Side-chain replacements in a minibinder against monooxygenase YcnE

The target is monooxygenase YcnE: MLIVHAKLPILPEKREEFLGAVTGLIEASNAEEGVLSYRLFESVDTPNEFLMFEHYVDDAALTTHLQSPHFQAAGGALGGWLSGPPSVTKHEAGEGVDVPLG

The starting minibinder is: MELRRVRVRVEVEGRVFEAVIEAPDDRPANELAFAIKLVVVFPGHPSLVDMLESLEEELRRRGYEVEFSPELRELARAIREAARR

The predicted pose of the binder on its target:
Amino acid sequence: MLIVHAKLPILPEKREEFLGAVTGLIEASNAEEGVLSYRLFESVDTPNEFLMFEHYVDDAALTTHLQSPHFQAAGGALGGWLSGPPSVTKHEAGEGVDVPLG
Amino acid sequence: MELRRVRVRVEVEGRVFEAVIEAPDDRPANELAFAIKLVVVFPGHPSLVDMLESLEEELRRRGYEVEFSPELRELARAIREAARR
Repeated sequence: MLIVHAKLPILPEKREEFLGAVTGLIEASNAEEGVLSYRLFESVDTPNEFLMFEHYVDDAALTTHLQSPHFQAAGGALGGWLSGPPSVTKHEAGEGVDVPLG
Repeated sequence: MELRRVRVRVEVEGRVFEAVIEAPDDRPANELAFAIKLVVVFPGHPSLVDMLESLEEELRRRGYEVEFSPELRELARAIREAARR
């Protein structure tokens, strides 16, 4: 399984454009069969610092996503909204284990 | 419009990929950094090279000079070459 983290600091004046654009990206990405999770999070203590958490079943699923029209449209536009350096990391992971919390 | 030389540097697993852009602020460099990081983090995907090169062309249309390091040029060429097999 693959986990991708994309940390995206967004210009405050571009926040609404960003959120509007990524809504479609998120919906279309979660409709892909090999995408296990595609969720946008925002840091509670650093406004406009977003993390896209992406979870793929395998490399083929990631390839399909990177070739998708919804990724290419959003990815092409996203760079213009950044307030600082982005971070993109890819992690190879085994199947997760549920931790009992009581 | 006063232009600055802004260096973009991406290092993955000890390999360094760079670009320099002449632009009025850091925003085009952040844009370029994102596109470069996608190519470097996911090196088997020629569509990401296409996105990077489209961005390069667009930045030049905006009047911004862009220079890629030899290492970045070679990575892009190698990705495309591998995809033709």

All structures and binding outcomes here are computational predictions, and none has been measured.

What happens when the starting binder takes V6Y, in its first strand with no steady target contact, and E31P, where its first helix rests on target G79 and G80? The design scores below the start, which remains the incumbent, the best design so far. No reliable pose emerges. Proline may disturb the helix, though neither replacement is tested alone.

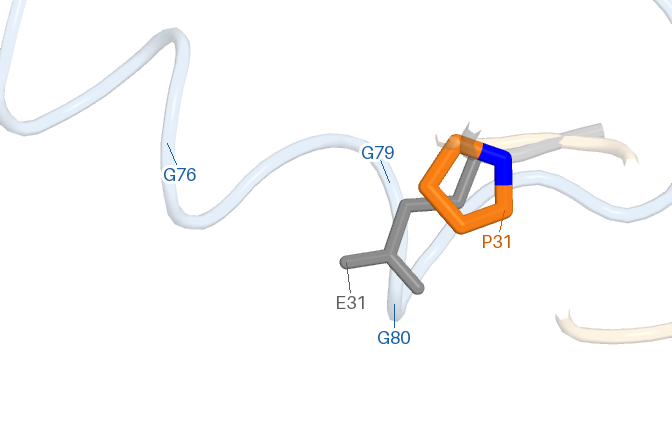
E31P is shown near target G76, G79 and G80, with the old side chain gray, the new one orange and target residues blue. Only one of the repeated predictions is pictured each time, with dashes for its possible hydrogen bonds; the text goes by what most predictions agree on, which may be fewer bonds.

In the binder's first helix, R27 touches target L11 and forms a salt bridge with E13, while V41 meets target V88. How do R27I and V41Y fare? The pair is expected to hurt, and the binder's placement becomes uncertain. Isoleucine cannot form the salt bridge and tyrosine needs more room than valine, but their effects cannot be separated.

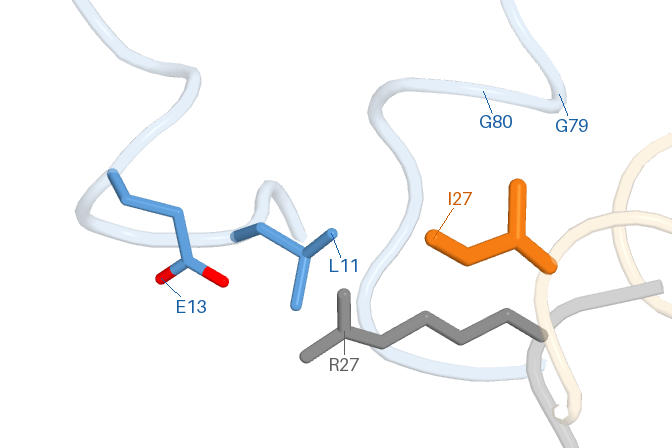
R27I is shown with target L11, E13, G79 and G80.

Binder N30, in the first helix, lies against target L82 and G84, and binder M51, in the second, touches target G75. What follows from N30W and M51S? The modelled interface deteriorates sharply, leaving no dependable pose. Tryptophan may crowd the target loop, while serine may be too short to reach G75.

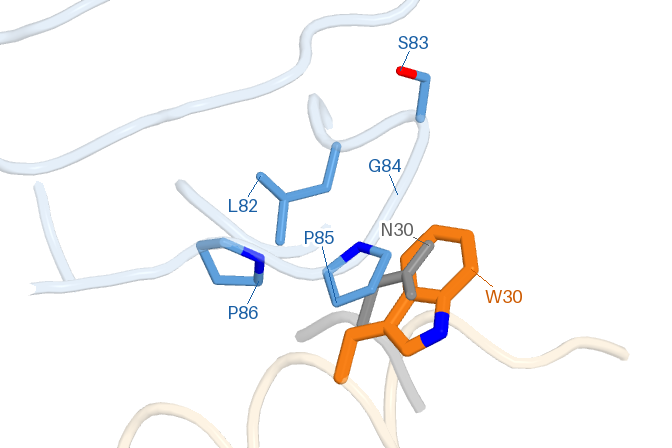
N30W appears beside target L82, S83, G84, P85 and P86.

What about E31S, facing target G79 and G80, together with L48Q, where the binder's second helix meets target F71? This design scores below the incumbent. Its contacts cannot be assigned, but a polar amide is plausibly a poorer partner than leucine for an aromatic ring.

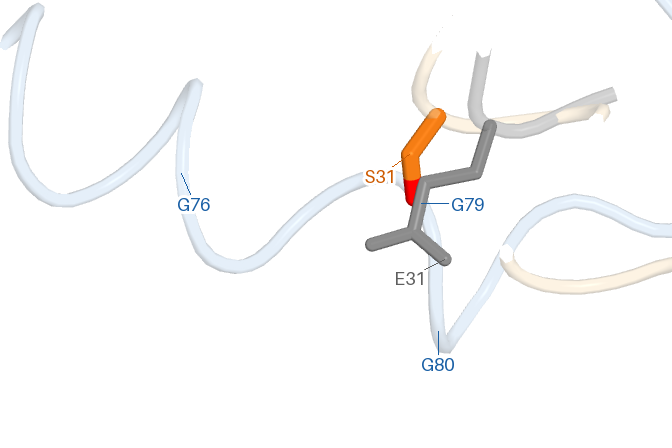
E31S is drawn with target G76, G79 and G80.

Binder loop residue F42 nestles among target V4, L62, L66, V88 and K90. How does F42I do alongside R27P, which replaces the arginine touching target L11 and E13? The modelled interaction gets much weaker, with no trustworthy arrangement of the chains. Isoleucine may fill the ring's space poorly, and proline may strain the first helix.

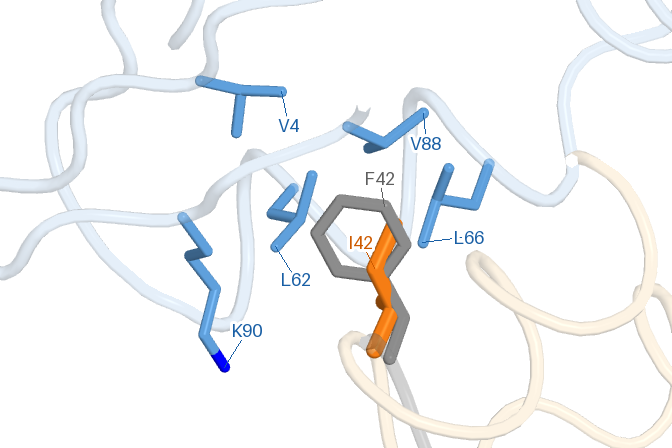
F42I is laid onto the earlier design's pose among target V4, L62, L66, V88 and K90.

Suppose V41W enlarges the binder side chain on target V88, while M51Q makes the one on target G75 more polar. Where does the design land? It scores far below the incumbent and cannot be placed with confidence. Excess bulk against the target strand, or the loss of methionine's nonpolar surface, could be responsible.

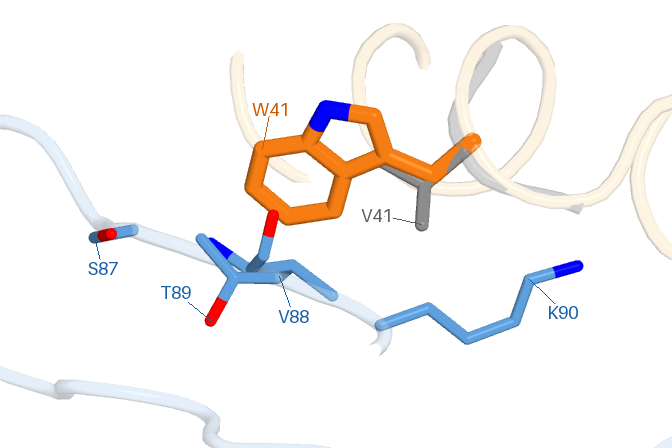
V41W is overlaid on the earlier design's pose beside target S87, V88, T89 and K90.

The binder's loop residue H45 hydrogen-bonds to target T63 and touches both T63 and L66. What comes of H45F with E31V, opposite target G79 and G80? Together they are expected to hurt considerably. The pose is unresolved, but phenylalanine cannot supply histidine's hydrogen bond and valine is less suited to a helix than glutamate, so either could contribute.

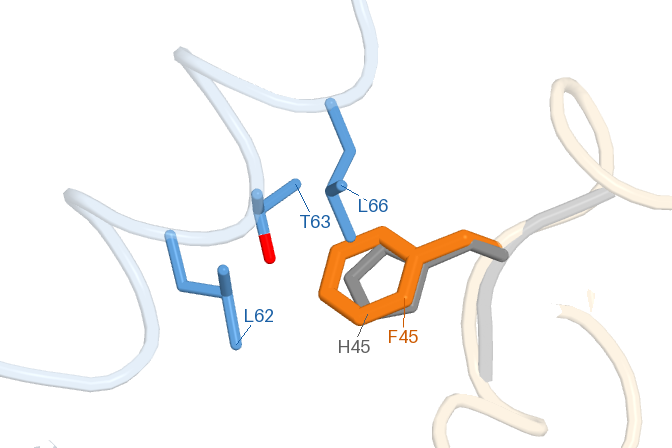
H45F is placed on the earlier design's pose with target L62, T63 and L66.

Binder N30 contacts target L82 and G84, and its neighbour E31 contacts target G79 and G80. What is the effect of N30S and E31S? The modelled interface deteriorates greatly, and no clear pose is found. Two short serines may leave too little surface against this stretch of the target.

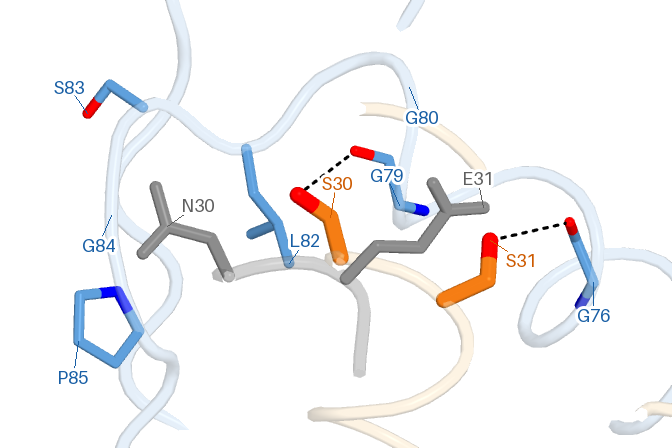
N30S and E31S are shown with target G76, G79, G80, L82, S83, G84 and P85.

How does V41W, at the contact with target V88, fare with S47T, at a second-helix position that only grazes target L66 and Q72? The design scores far below the incumbent, and its contacts are uncertain. Both designs containing W41 fall steeply, which suggests that the large ring fits badly, although each carries another replacement.

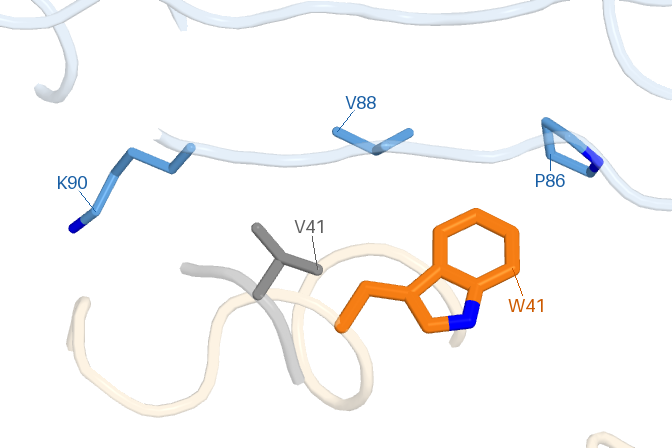
V41W appears with target P86, V88 and K90.

Binder A33, in the first helix, sits against target P86. What if A33V accompanies E31T, at the contact with target G79 and G80? The modelled interaction gets weaker, without a reliable pose. Both new side chains branch close to the backbone, which may be awkward in a helix lying close to the target.

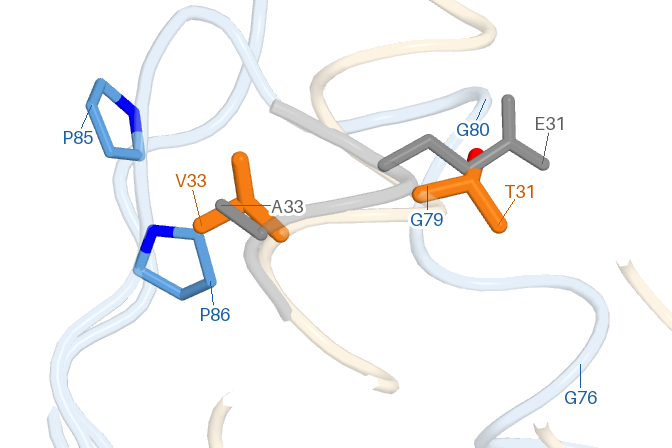
E31T and A33V are drawn near target G76, G79, G80, P85 and P86.

What do V41E and M51Y do at the binder positions touching target V88 and G75, respectively? They are expected to hurt badly. No new contacts can be trusted, but glutamate would bring a charge to a nonpolar contact, and tyrosine may fit against the target helix less easily than flexible methionine.

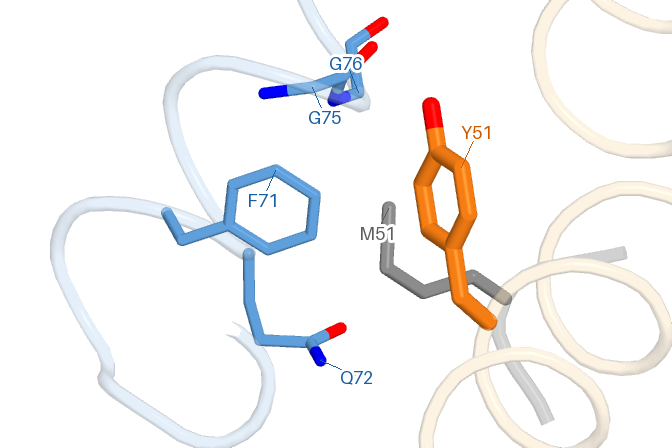
M51Y is shown beside target F71, Q72, G75 and G76.

Binder E31 rests on target G79 and G80, while H45 touches target L66 and hydrogen-bonds to T63. How does a design with E31T and H45N compare? It scores below the incumbent, with its placement in doubt. Asparagine can still form hydrogen bonds, but may lack the reach and flat surface of histidine.

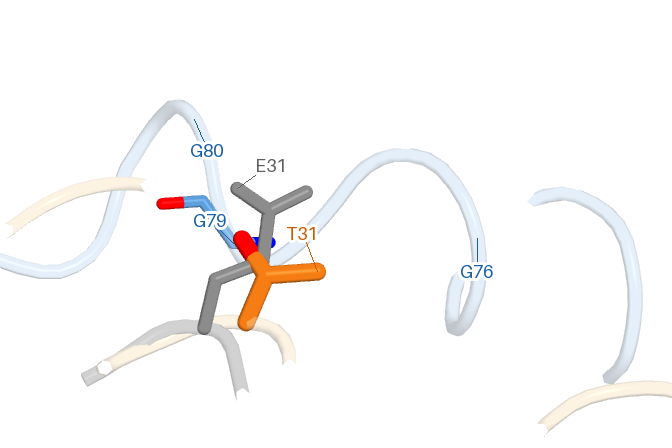
E31T appears near target G76, G79 and G80.

R27K keeps a positive charge at the contact with target L11 and E13, and F42L keeps a hydrophobic side chain among target V4, L62, L66, V88 and K90. What is the result? The modelled interface deteriorates severely, and no convincing pose remains. Together with the F42I design, this suggests a need for the aromatic ring, although both designs also change binder position 27.

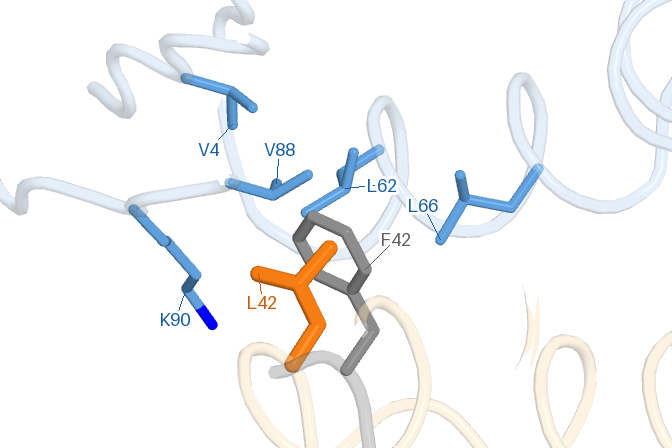
F42L is shown among target V4, L62, L66, V88 and K90.

What happens with N30D, against target L82 and G84, and E31G, against target G79 and G80? The modelled interaction weakens, so the starting binder is still the incumbent. The geometry is uncertain, but the loss of asparagine's hydrogen-bond donor could matter, as could glycine's tendency to loosen a helix.

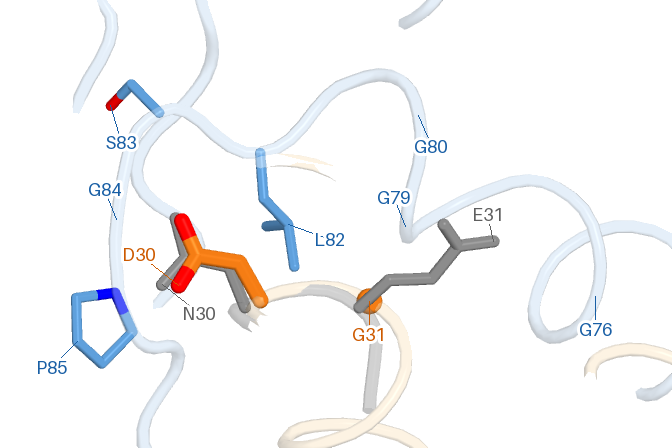
N30D and E31G appear with target G76, G79, G80, L82, S83, G84 and P85.

In the binder's first helix, D26 has no steady target contact, while K37 touches target P86 and hydrogen-bonds to its backbone. How do D26P and K37Q fare? The design scores above the incumbent, and both replacements carry forward. Q37 hydrogen-bonds to the backbone of target P86 and V88 and lies against P86, S87 and V88. Binder N30 gains a hydrogen bond to the target L82 backbone, while binder F34 loses contact with L82. Glutamine's amide can both donate and accept hydrogen bonds, which probably suits an exposed strand edge. P26 makes no steady contact but may help by stiffening the start of the helix.

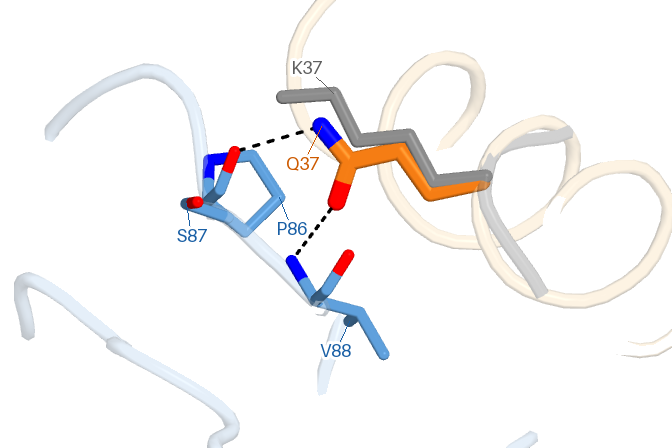
K37Q is drawn with target P86, S87 and V88.

With binder Q37 now bonded to the backbone of target P86 and V88, what follows from Q37R plus R77E, a third-helix replacement at a position without steady target contact? The modelled interaction gets much weaker, and the incumbent stands. R37 keeps the P86 hydrogen bond and touches S87, but loses the bond to V88. Binder L38 gains contact with target V88, binder F34 loses target G75, and E77 finds no steady partner. Arginine, like lysine, cannot accept a backbone hydrogen bond, which supports the case for an amide here.

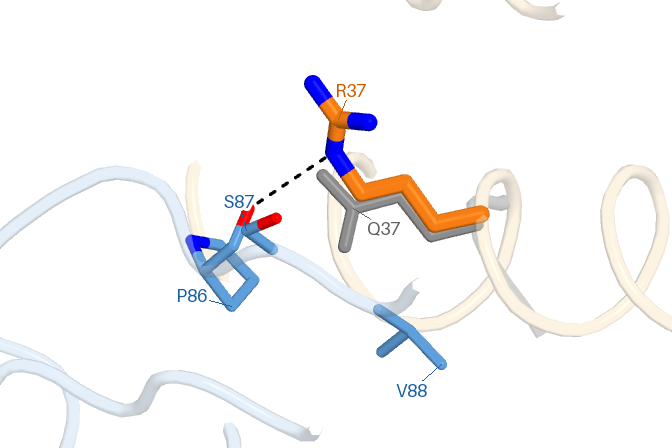
Q37R is drawn with target P86, S87 and V88.

The incumbent's F34, in the first helix, touches target G75, L78, P86 and V88, while its L75, in the third, has no steady contact. What do F34L and L75Y bring? The modelled interface improves, making this design the incumbent. L34 rests on target L82 and P86, and Y75 has no steady partner. Binder N30 loses its hydrogen bond to L82, and Q37 packs less against target V88. These contacts do not readily explain the gain, though leucine may seat more easily or tyrosine may act through the binder's fold.

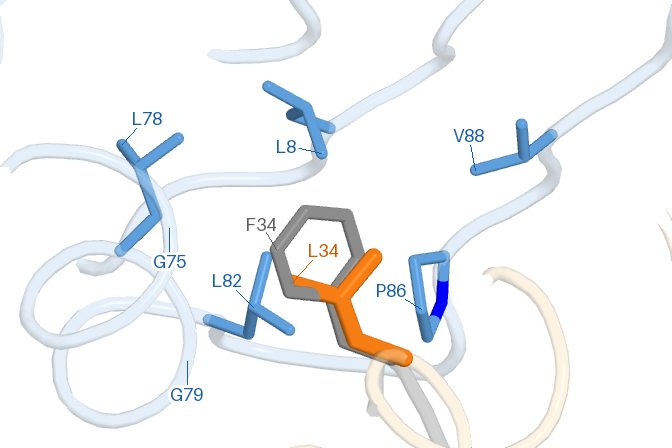
F34L is shown with target L8, G75, L78, G79, L82, P86 and V88.

How does the binder respond to L34V, at the contact with target L82 and P86, combined with R27M, which replaces the arginine on target L11 and E13? The design scores far below the incumbent and is set aside. It has no dependable pose. Valine may be too short to reach the target loop or less comfortable in the helix, though methionine could share the responsibility.

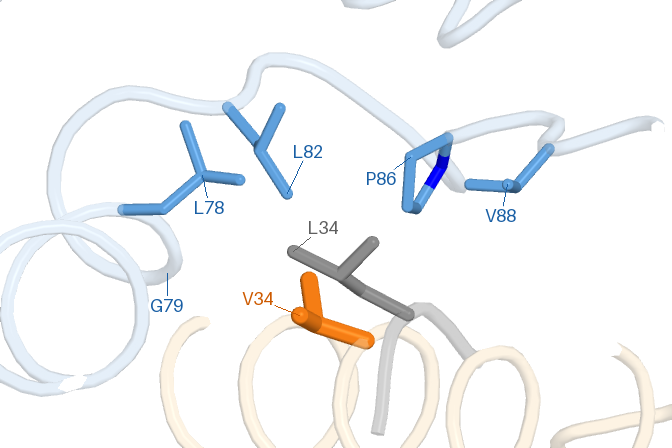
L34V appears with target L78, G79, L82, P86 and V88.

Binder V6 still lacks a steady target contact, and R27 still touches target L11 and pairs with E13. What comes of V6Y and R27V? The modelled interaction gets stronger, and both replacements join the incumbent. V27 lies against target G80, binder N30 regains its hydrogen bond to the target L82 backbone, and Y6 makes no steady contact. The salt bridge therefore seems dispensable in this setting, and a compact side chain may let the helix settle near G80. The result also points toward E31P as the trouble in the earlier V6Y design, although the surrounding sequence differs.

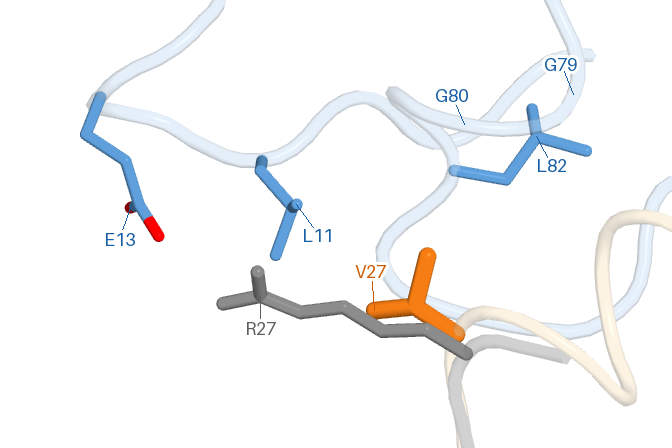
R27V is shown with target L11, E13, G79, G80 and L82.

The best design overall carries V6Y, D26P, R27V, F34L, K37Q and L75Y. It scores far above the start, and its interface is predicted with confidence.

Its sequence is: MELRRYRVRVEVEGRVFEAVIEAPDPVPANELALAIQLVVVFPGHPSLVDMLESLEEELRRRGYEVEFSPELREYARAIREAARR

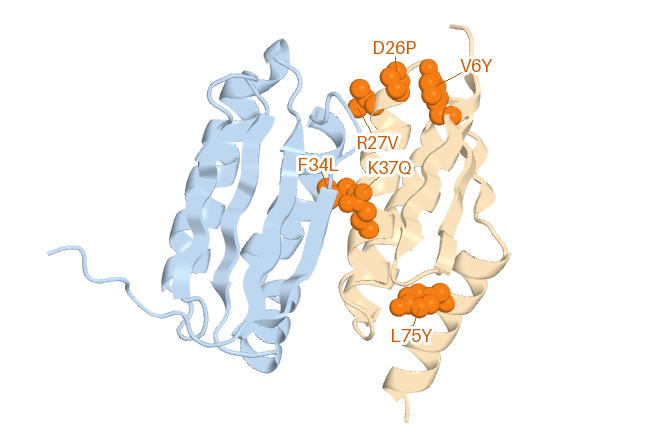
The whole final complex shows the target in pale blue and the binder in pale orange, with side chains that differ from the start as orange spheres.

The predictions favour a binder that combines closely fitted nonpolar side chains with amides that reach the target's backbone. Glutamine at binder position 37 hydrogen-bonds to target P86 and V88, and asparagine at 30 does the same with target L82. Around them, the first helix places V27 on target G80, E31 on G79, a small A33 on P86, L34 on L82 and P86, L38 on F71 and a compact V41 on V88.

Beyond that helix, the favoured designs keep an aromatic F42 among target V4, L62, L66, V88 and K90, and histidine at 45 against target T63 and L66. The second helix supplies nonpolar L48 against target F71 and flexible M51 against target Q72 and G75. Binder Y6, P26 and Y75 make no steady target contact, and their own contributions are unknown.

Because every design changes two residues, each preference is an inference. With that limit, the predictions argue against aliphatic substitutes for binder F42, large rings or a negative charge at 41, a positive charge at 37 and valine at 34. They also favour leaving N30, E31, A33, H45, L48 and M51 in place, since every design that replaces one of them scores below its incumbent.